# Shaping a Minibinder Against a Pam3 gp18 Domain Protein

The target is a cyanophage baseplate Pam3 plug gp18 domain-containing protein from Burkholderiaceae. The sequence used here may represent one domain of it.

Target sequence: MIQIPLDAIPNQSLSIRLDSRRYEITVQALSGMIAATIARDGEMLVQGIRCAAGTPVLPFRYLEDGAGNFVFLTEDEEYPDYTKFNSTHQLVYLSGAELAQVRQ

The starting design is a helical minibinder of 92 residues: QSYVEALAALYKVVKANLNNHEAVKAYARKLARSLKGDPDRFKFFKLLVKSARNKNLLRFFFGPAIESEKELETIAEIFSEVVEVFEEVGAQ

The predicted pose of the binder on its target:
């Protein structure tokens, strides 16, 4: 399980290598919500998807394409809050192998 | 043991003991004590267990094994009790 290094700011983009794939991650605070845009190896997977805690950012398993997925962790059923990204609200990545462990 | 392995093992104990919350809490206390020697791991795993009270996360990971909405609610309640155990151990 990999913690994605987000800053406590409302808008950011980063490039990160996960499972030998290049992910481009954009996180935006919009109308009191977090919206995520994920590209993998230059392919757009999701654009401006609204994020709830515990809901996978890639909403369909076929988007995982044998790789992993992302979730926001919060202390309860809170909506992800950018002011807490460096503390109690964290974006995490689970690899395809890790997802297979929990799902089986 | 990775976080995912620890979470999956905890879930198996919960699933096997839906009517025996004391067995789950005993397991959770042992797990929390084993993690307490590393404050960063203890803090992050407690966040992970707190998050697992969320039914969406439970469905995402364990959905195929969950047999009903009522069972899902019971599992989430037991994870709330596990959080309380982690808070107790963390305060010792």
């Amino acid at each position: 399980m990999i913690q994605i290094p987000l800053d406590a700011i409302p808008n950011q983009s980063l490039s990160i290598r996960l499972d030998s794939r290049r992910y481009e991650i954009t996180v935006q605070a919009l109308s009191g919500m977090i919206a995520a845009t994920i590209a993998r190896d230059g392919e757009m997977l999701v654009q401006g998807i609204r994020c709830a805690a515990g809901t996978p950012v890639l909403p369909f398993r076929y988007l995982e394409d044998g790789a992993g997925n992302f979730v926001f962790l919060t202390e309860d059923e809170e909506y992800p809050d950018y002011t807490k990204f460096n503390s109690t609200h964290q974006l995490v990545y689970l690899s395809g192998a890790e997802l297979a462990q929990v799902r089986q | 043991q990775s976080y995912v392995e620890a979470l999956a093992a905890l879930y198996k104990v919960v699933k096997a003991n839906l009517n025996n919350h004391e067995a789950v809490k005993a397991y959770a206390r042992k797990l929390a004590r084993s993690l307490k020697g590393d404050p960063d791991r203890f803090k992050f795993f407690k966040l992970l267990v707190k998050s697992a009270r969320n039914k969406n996360l439970l469905r995402f990971f364990f959905g195929p094994a969950i047999e009903s909405e009522k069972e899902l609610e019971t599992i989430a309640e037991i994870f709330s009790e596990v959080v309380e155990v982690f808070e107790e151990v963390g305060a010792q």

The site on the target spans strand residues, including V71, L73, V92 and L94, and a helix carrying E98, L99, Q101, V102 and R103. Loops contribute M1, A53 to P56, and T74 to E77. The binder meets this surface with helices 1, 3 and 4.

All structures and binding effects described here come from computation rather than measurement and may be mistaken. Each step is compared with the parent sequence, meaning the best design so far, and mutations carry forward only when they improve on it.

## Helices 3 and 4 at the target's strands

Step 1 makes the mutation L57->N in binder helix 4, which is expected to reduce affinity. L57 lies against target G54, V71 and L73. Asparagine keeps L73 and hydrogen bonds to the backbone of G54 and T74, but leaves V71. The new polar bonds apparently do not repay the loss of hydrophobic contact.

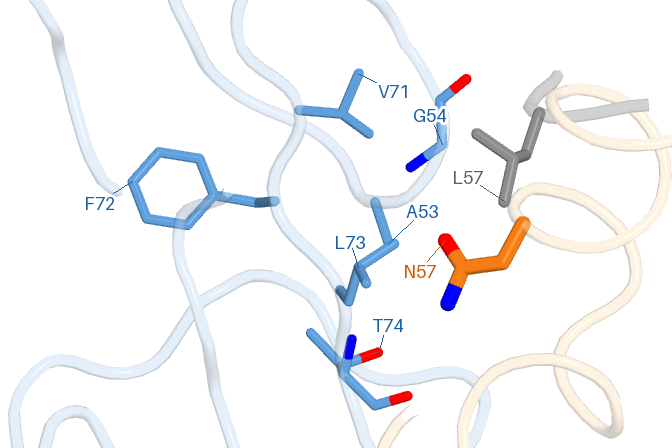
Binder L57->N near target G54, V71, L73 and T74, with the old side chain in gray, the new one in orange and target residues in blue. Only one of the repeated predictions is pictured each time, with dashes for its possible hydrogen bonds; a bond that most other predictions lack is treated as absent in the text.

Step 2 combines F44->Y in helix 3 with F62->I in helix 4, and the variant is predicted to bind much more weakly. F44 spans target M1, Q3, L73, Q90 and V92, whereas tyrosine retains only the glutamines, perhaps because its hydroxyl is costly to bury. I62 only grazes target V102, on which F62 rests. Either mutation could contribute.

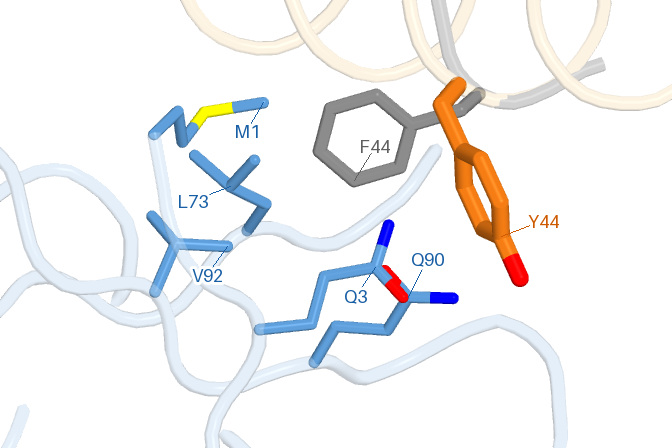
Binder F44->Y with target M1, Q3, L73, Q90 and V92.

## Helices 1 and 4 at the target's helix

Step 3 pairs Y3->I with E5->S in helix 1 and is computed to be favorable. Position 3 has no stable target contact in either form, and position 5 only brushes target Q101, so the contacts do not explain the gain. Both mutations enter the parent sequence.

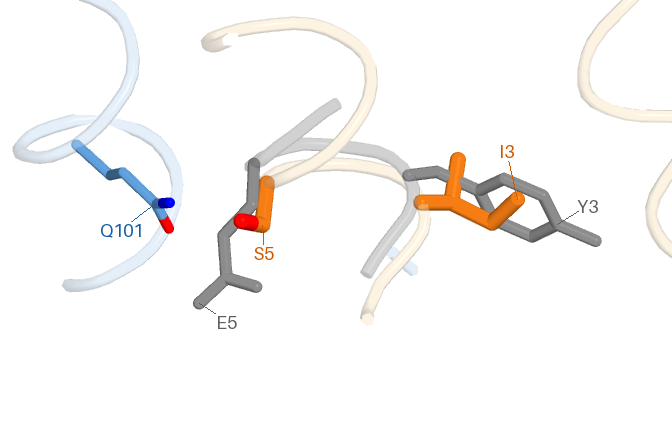
Binder Y3->I and E5->S, shown with target Q101.

Step 4, V4->Y in helix 1 with A65->Q in helix 4, is predicted to diminish binding. V4 sits among target M1, E98 and Q101. Tyrosine trades Q101 for L94 and V102, while Q65 hydrogen bonds to the V102 backbone. Binder F61 loses its own contact with V102, suggesting that the new residues disturb their neighbors, although their effects cannot be separated.

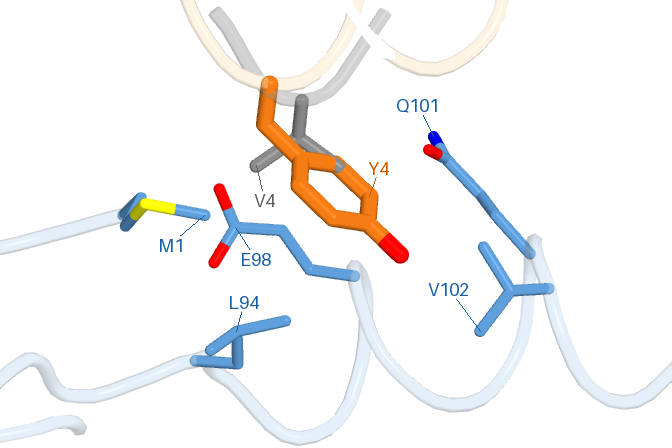
Binder V4->Y among target M1, L94, E98, Q101 and V102.

Step 5 introduces S5->D and F60->V and is computed to be strongly unfavorable. In the parent sequence, F60 of helix 4 covers target P56, N69, V71 and L99. The variant cannot be placed reliably, so its contacts are unknown. Valine may be too short for this patch, but the added charge at position 5 could also matter.

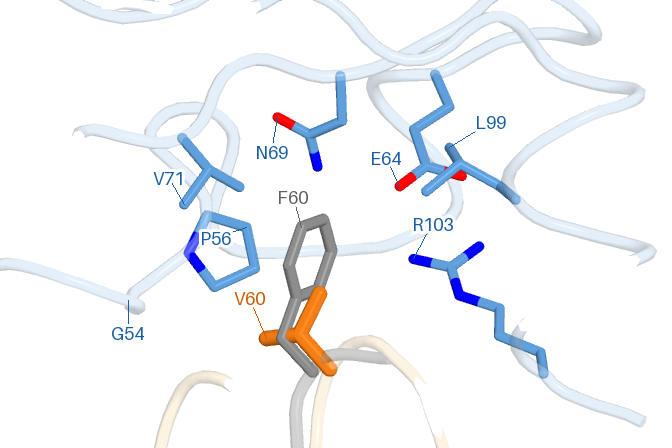
Binder F60->V with target P56, N69, V71 and L99.

## Around target M1 and L73

Step 6 joins I3->M to L48->I in helix 3 and is predicted to leave binding about the same. Position 3 still forms no lasting contact. L48 touches target M1 and L73, while isoleucine reaches only M1, which suggests that this particular contact with L73 is dispensable. Neither mutation is kept.

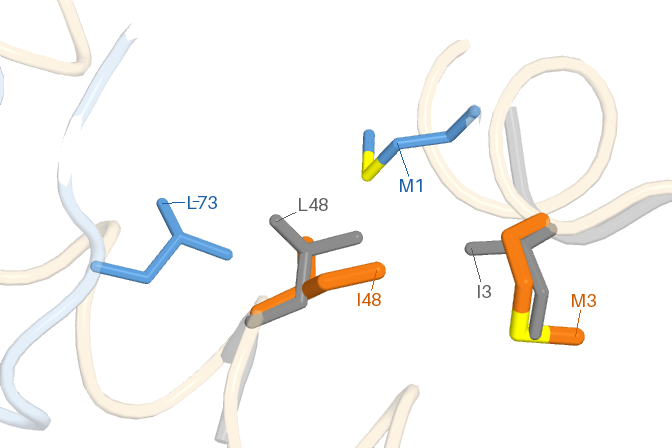
Binder L48->I and I3->M, shown with target M1 and L73.

Step 7 pairs L48->I with L57->A and is expected to reduce affinity greatly. I48 again touches only target M1. A57 preserves a backbone hydrogen bond to target G54 but loses the leucine's packing against G54, V71 and L73. Because L48->I is tolerated in step 6, shortening position 57 is the likelier cause.

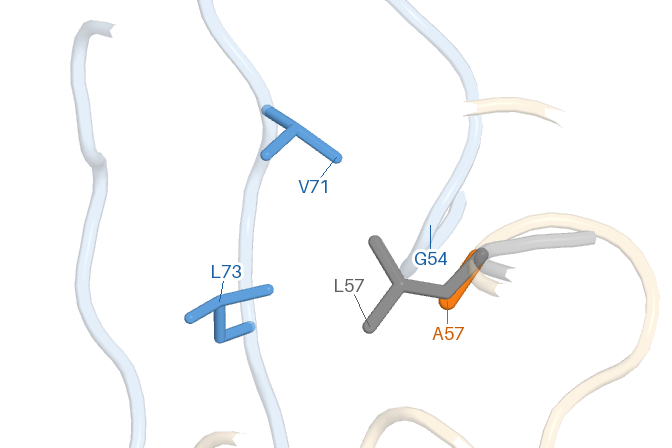
Binder L57->A beside target G54, V71 and L73.

## Helix 4 near target L94 and V102

In step 8, F60->I and F61->M together are predicted to diminish binding sharply. Alongside the patch covered by F60, binder F61 meets target L94 and V102 and shares a backbone hydrogen bond with R103. No dependable arrangement emerges for the variant, and the loss cannot be assigned to either ring.

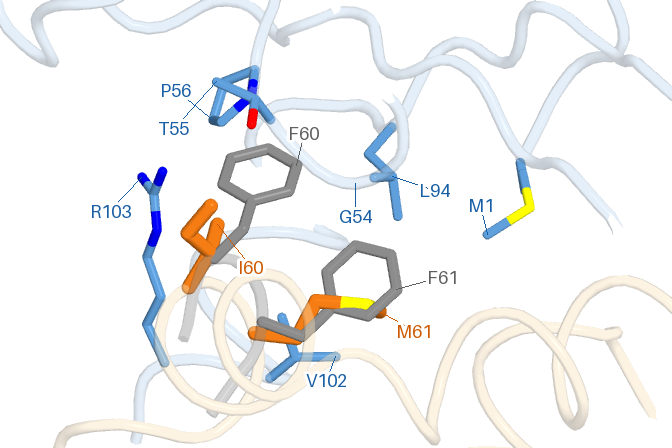
Binder F60->I and F61->M with target P56, L94, V102 and R103.

Step 9 makes F61->W alone, and the design is predicted to bind far more weakly. Tryptophan still meets target L94 and V102, though the backbone bond to R103 disappears. Since the side chain keeps the same partners, a plausible reading is that the larger ring fits poorly among them.

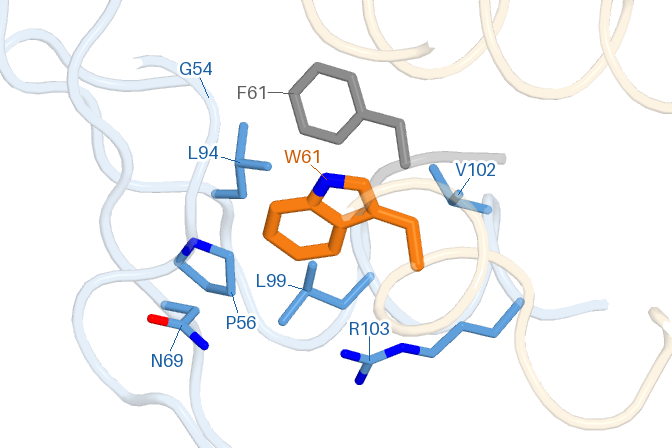
Binder F61->W near target L94, L99, V102 and R103.

## Across the site, from target E98 to G54

Step 10, V4->S with F44->R, is computed to be highly unfavorable. Serine keeps target E98 but loses M1 and Q101. Arginine scarcely reaches M1 and gives up Q3, L73 and V92, and binder L48 also parts from M1. Both mutations put polar groups by a largely nonpolar surface, so both may contribute.

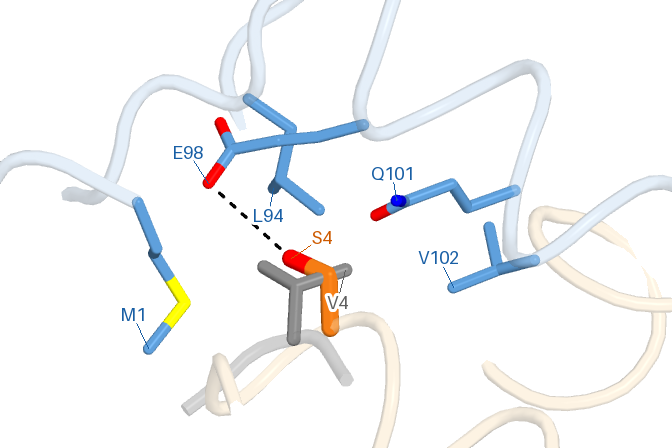
Binder V4->S with target M1, E98 and Q101.

Step 11 introduces L57->S, which is expected to reduce affinity substantially. Like alanine, serine retains the backbone bond to target G54 without covering V71 or L73. Nearby, binder N54 and N56 lose contacts with the target's loops. With steps 1 and 7, this implies that position 57 needs a sizable hydrophobic side chain.

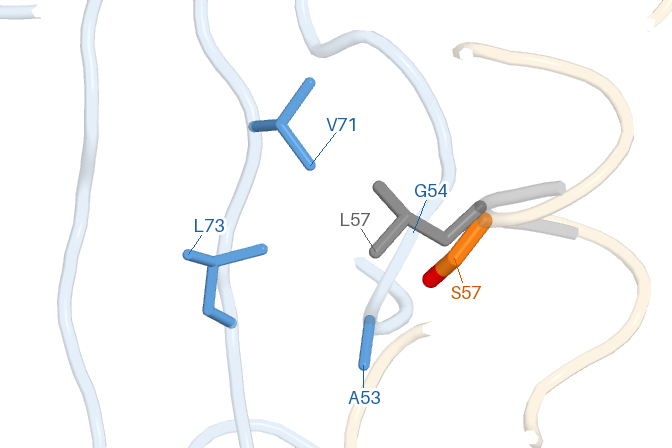
Binder L57->S beside target A53, G54, V71 and L73.

In step 12, V4->L is predicted to diminish binding greatly. Like tyrosine, leucine exchanges target Q101 for L94 and V102, and binder F61 loses its backbone bond to target R103. A longer side chain may intrude on space used by helix 4. Reaching more of the target need not mean fitting it better.

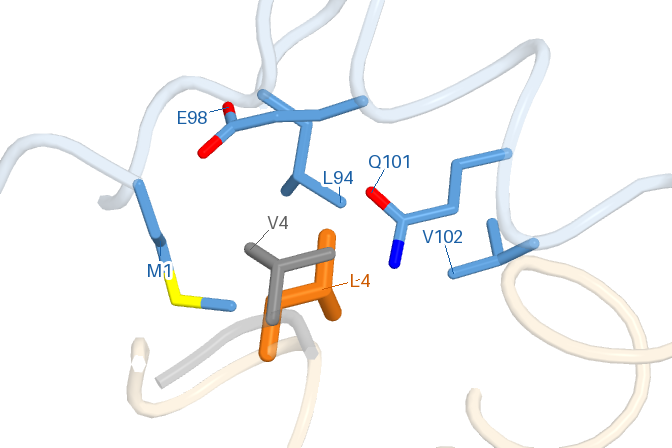
Binder V4->L among target M1, L94, E98, Q101 and V102.

## The face of helix 3

Step 13, F44->M, is computed to be unfavorable. Methionine holds target M1 and Q3 but loses the strand residues L73 and V92. Hydrophobicity alone seems insufficient here, since a flexible chain does not reproduce the broad surface of a phenyl ring.

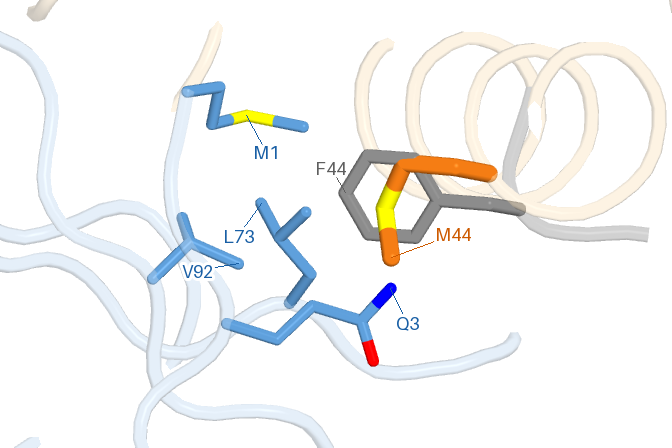
Binder F44->M with target M1, Q3, L73 and V92.

Step 14 combines L48->F with K50->I, giving a variant that is predicted to bind more weakly. F48 keeps the leucine's partners, target M1 and L73. I50 still touches target E75 but cannot form the lysine's salt bridge, and binder R53 loses its hydrogen bond to the E75 backbone. The missing charge pair is a reasonable explanation, though bulk at position 48 may also count.

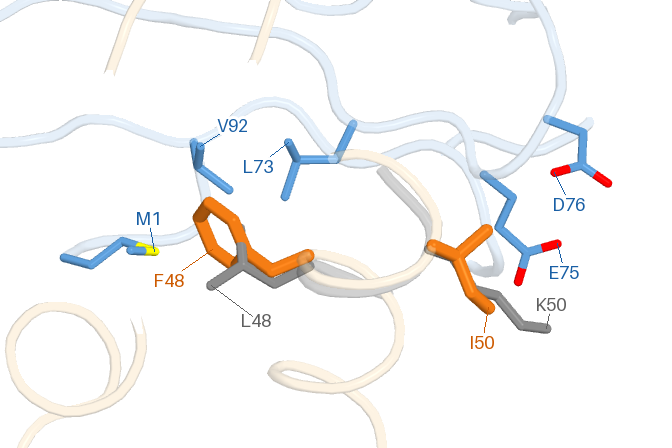
Binder L48->F and K50->I with target M1, L73, E75 and D76.

## Helix 4 and its neighbors at the target's termini

Step 15 brings together F60->D and F62->I and is expected to reduce affinity. Aspartate keeps target P56 and forms salt bridges with target R61 and R103, but abandons N69, V71 and L99. I62 makes only glancing contacts, and binder L57 lifts away from target V71 and L73. For this pair, the new charge interactions apparently fail to offset the lost nonpolar packing.

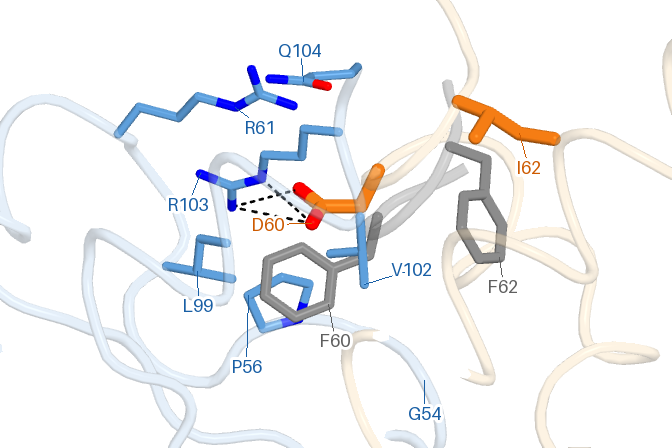
Binder F60->D and F62->I with target P56, R61, L99, V102 and R103.

Step 16 makes F61->L, which is predicted to boost binding. Leucine keeps target V102 while giving up L94 and the backbone bond to R103, so the contacts alone do not account for the gain. Given the tryptophan result, a smaller side chain may simply sit more comfortably. The R103 bond, also lost in several earlier steps, appears not to be essential. L61 joins the parent sequence.

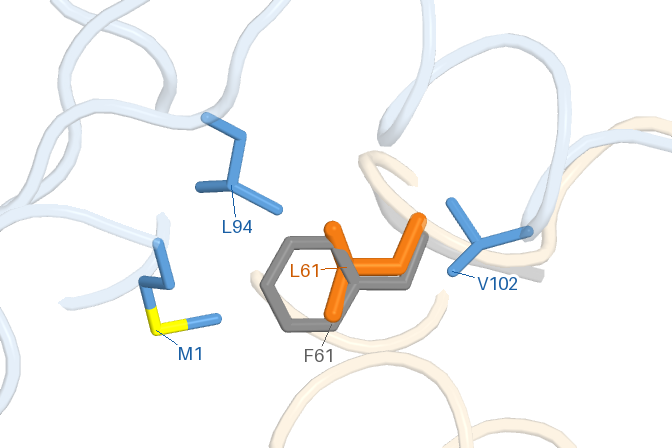
Binder F61->L near target M1, L94 and V102.

Step 17 pairs L48->I with A65->S and is expected to enhance affinity. I48 keeps target M1 and releases L73, while S65 lightly touches target Q104 where alanine has no stable partner. Binder P64 gains target R103, F44 loses target L73, and S51 shifts its hydrogen bond from the backbone of target T74 to that of E75. Step 6 hints that serine matters more, but the parent sequence differs and neither mutation is tested alone. Both are kept.

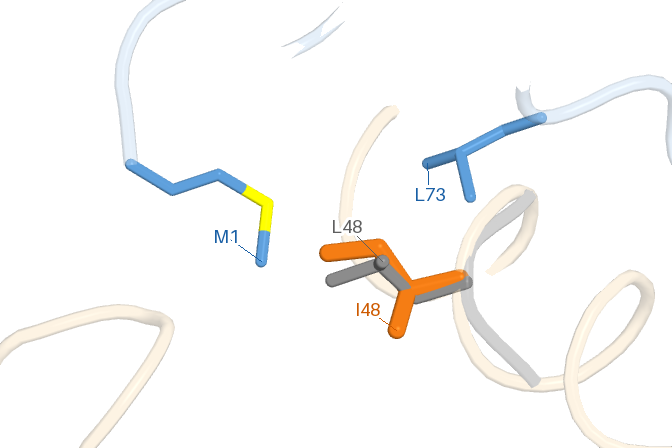
Binder L48->I with target M1 and L73.

## The interface as a whole

The best design of the series carries Y3->I, E5->S, L48->I, F61->L and A65->S, and is predicted to bind far more tightly than the start. Its interface is modelled with confidence and includes a hydrogen bond from binder S5 to target Q101.

Final sequence: QSIVSALAALYKVVKANLNNHEAVKAYARKLARSLKGDPDRFKFFKLIVKSARNKNLLRFLFGPSIESEKELETIAEIFSEVVEVFEEVGAQ

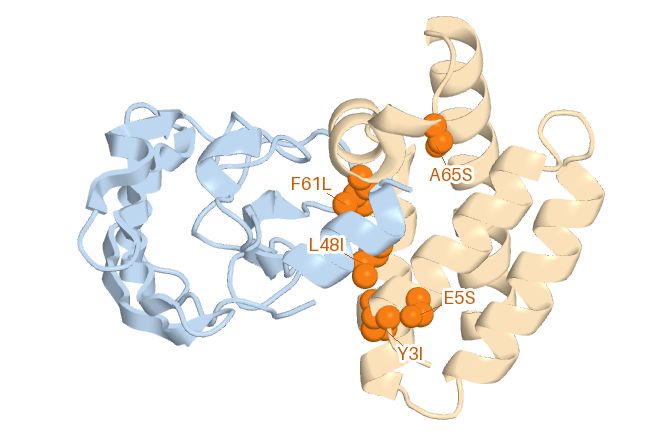
The final complex, with the target in pale blue, the binder in pale orange and side chains that differ from the start as orange spheres.

The predictions favor a binder built around closely fitted hydrophobic side chains. Single mutations support leucine at 57 over target G54, V71 and L73, phenylalanine at 44 against target M1 and V92, and a compact valine at 4. At 61, beside target V102, leucine is preferred to phenylalanine, and tryptophan fares much worse. Paired mutations suggest, less firmly, keeping F60 over target P56, V71 and L99, F62 on target V102, and the salt bridge from K50 to target E75. I3, S5, I48 and S65 are likewise supported only in pairs.

The changes to avoid, by these predictions, are small or polar residues at 57, replacement of the phenyl rings at 44 and 60, and added bulk at 4 or 61. On this target, new hydrogen bonds and salt bridges are not expected to compensate for uncovering the hydrophobic surface of the strands.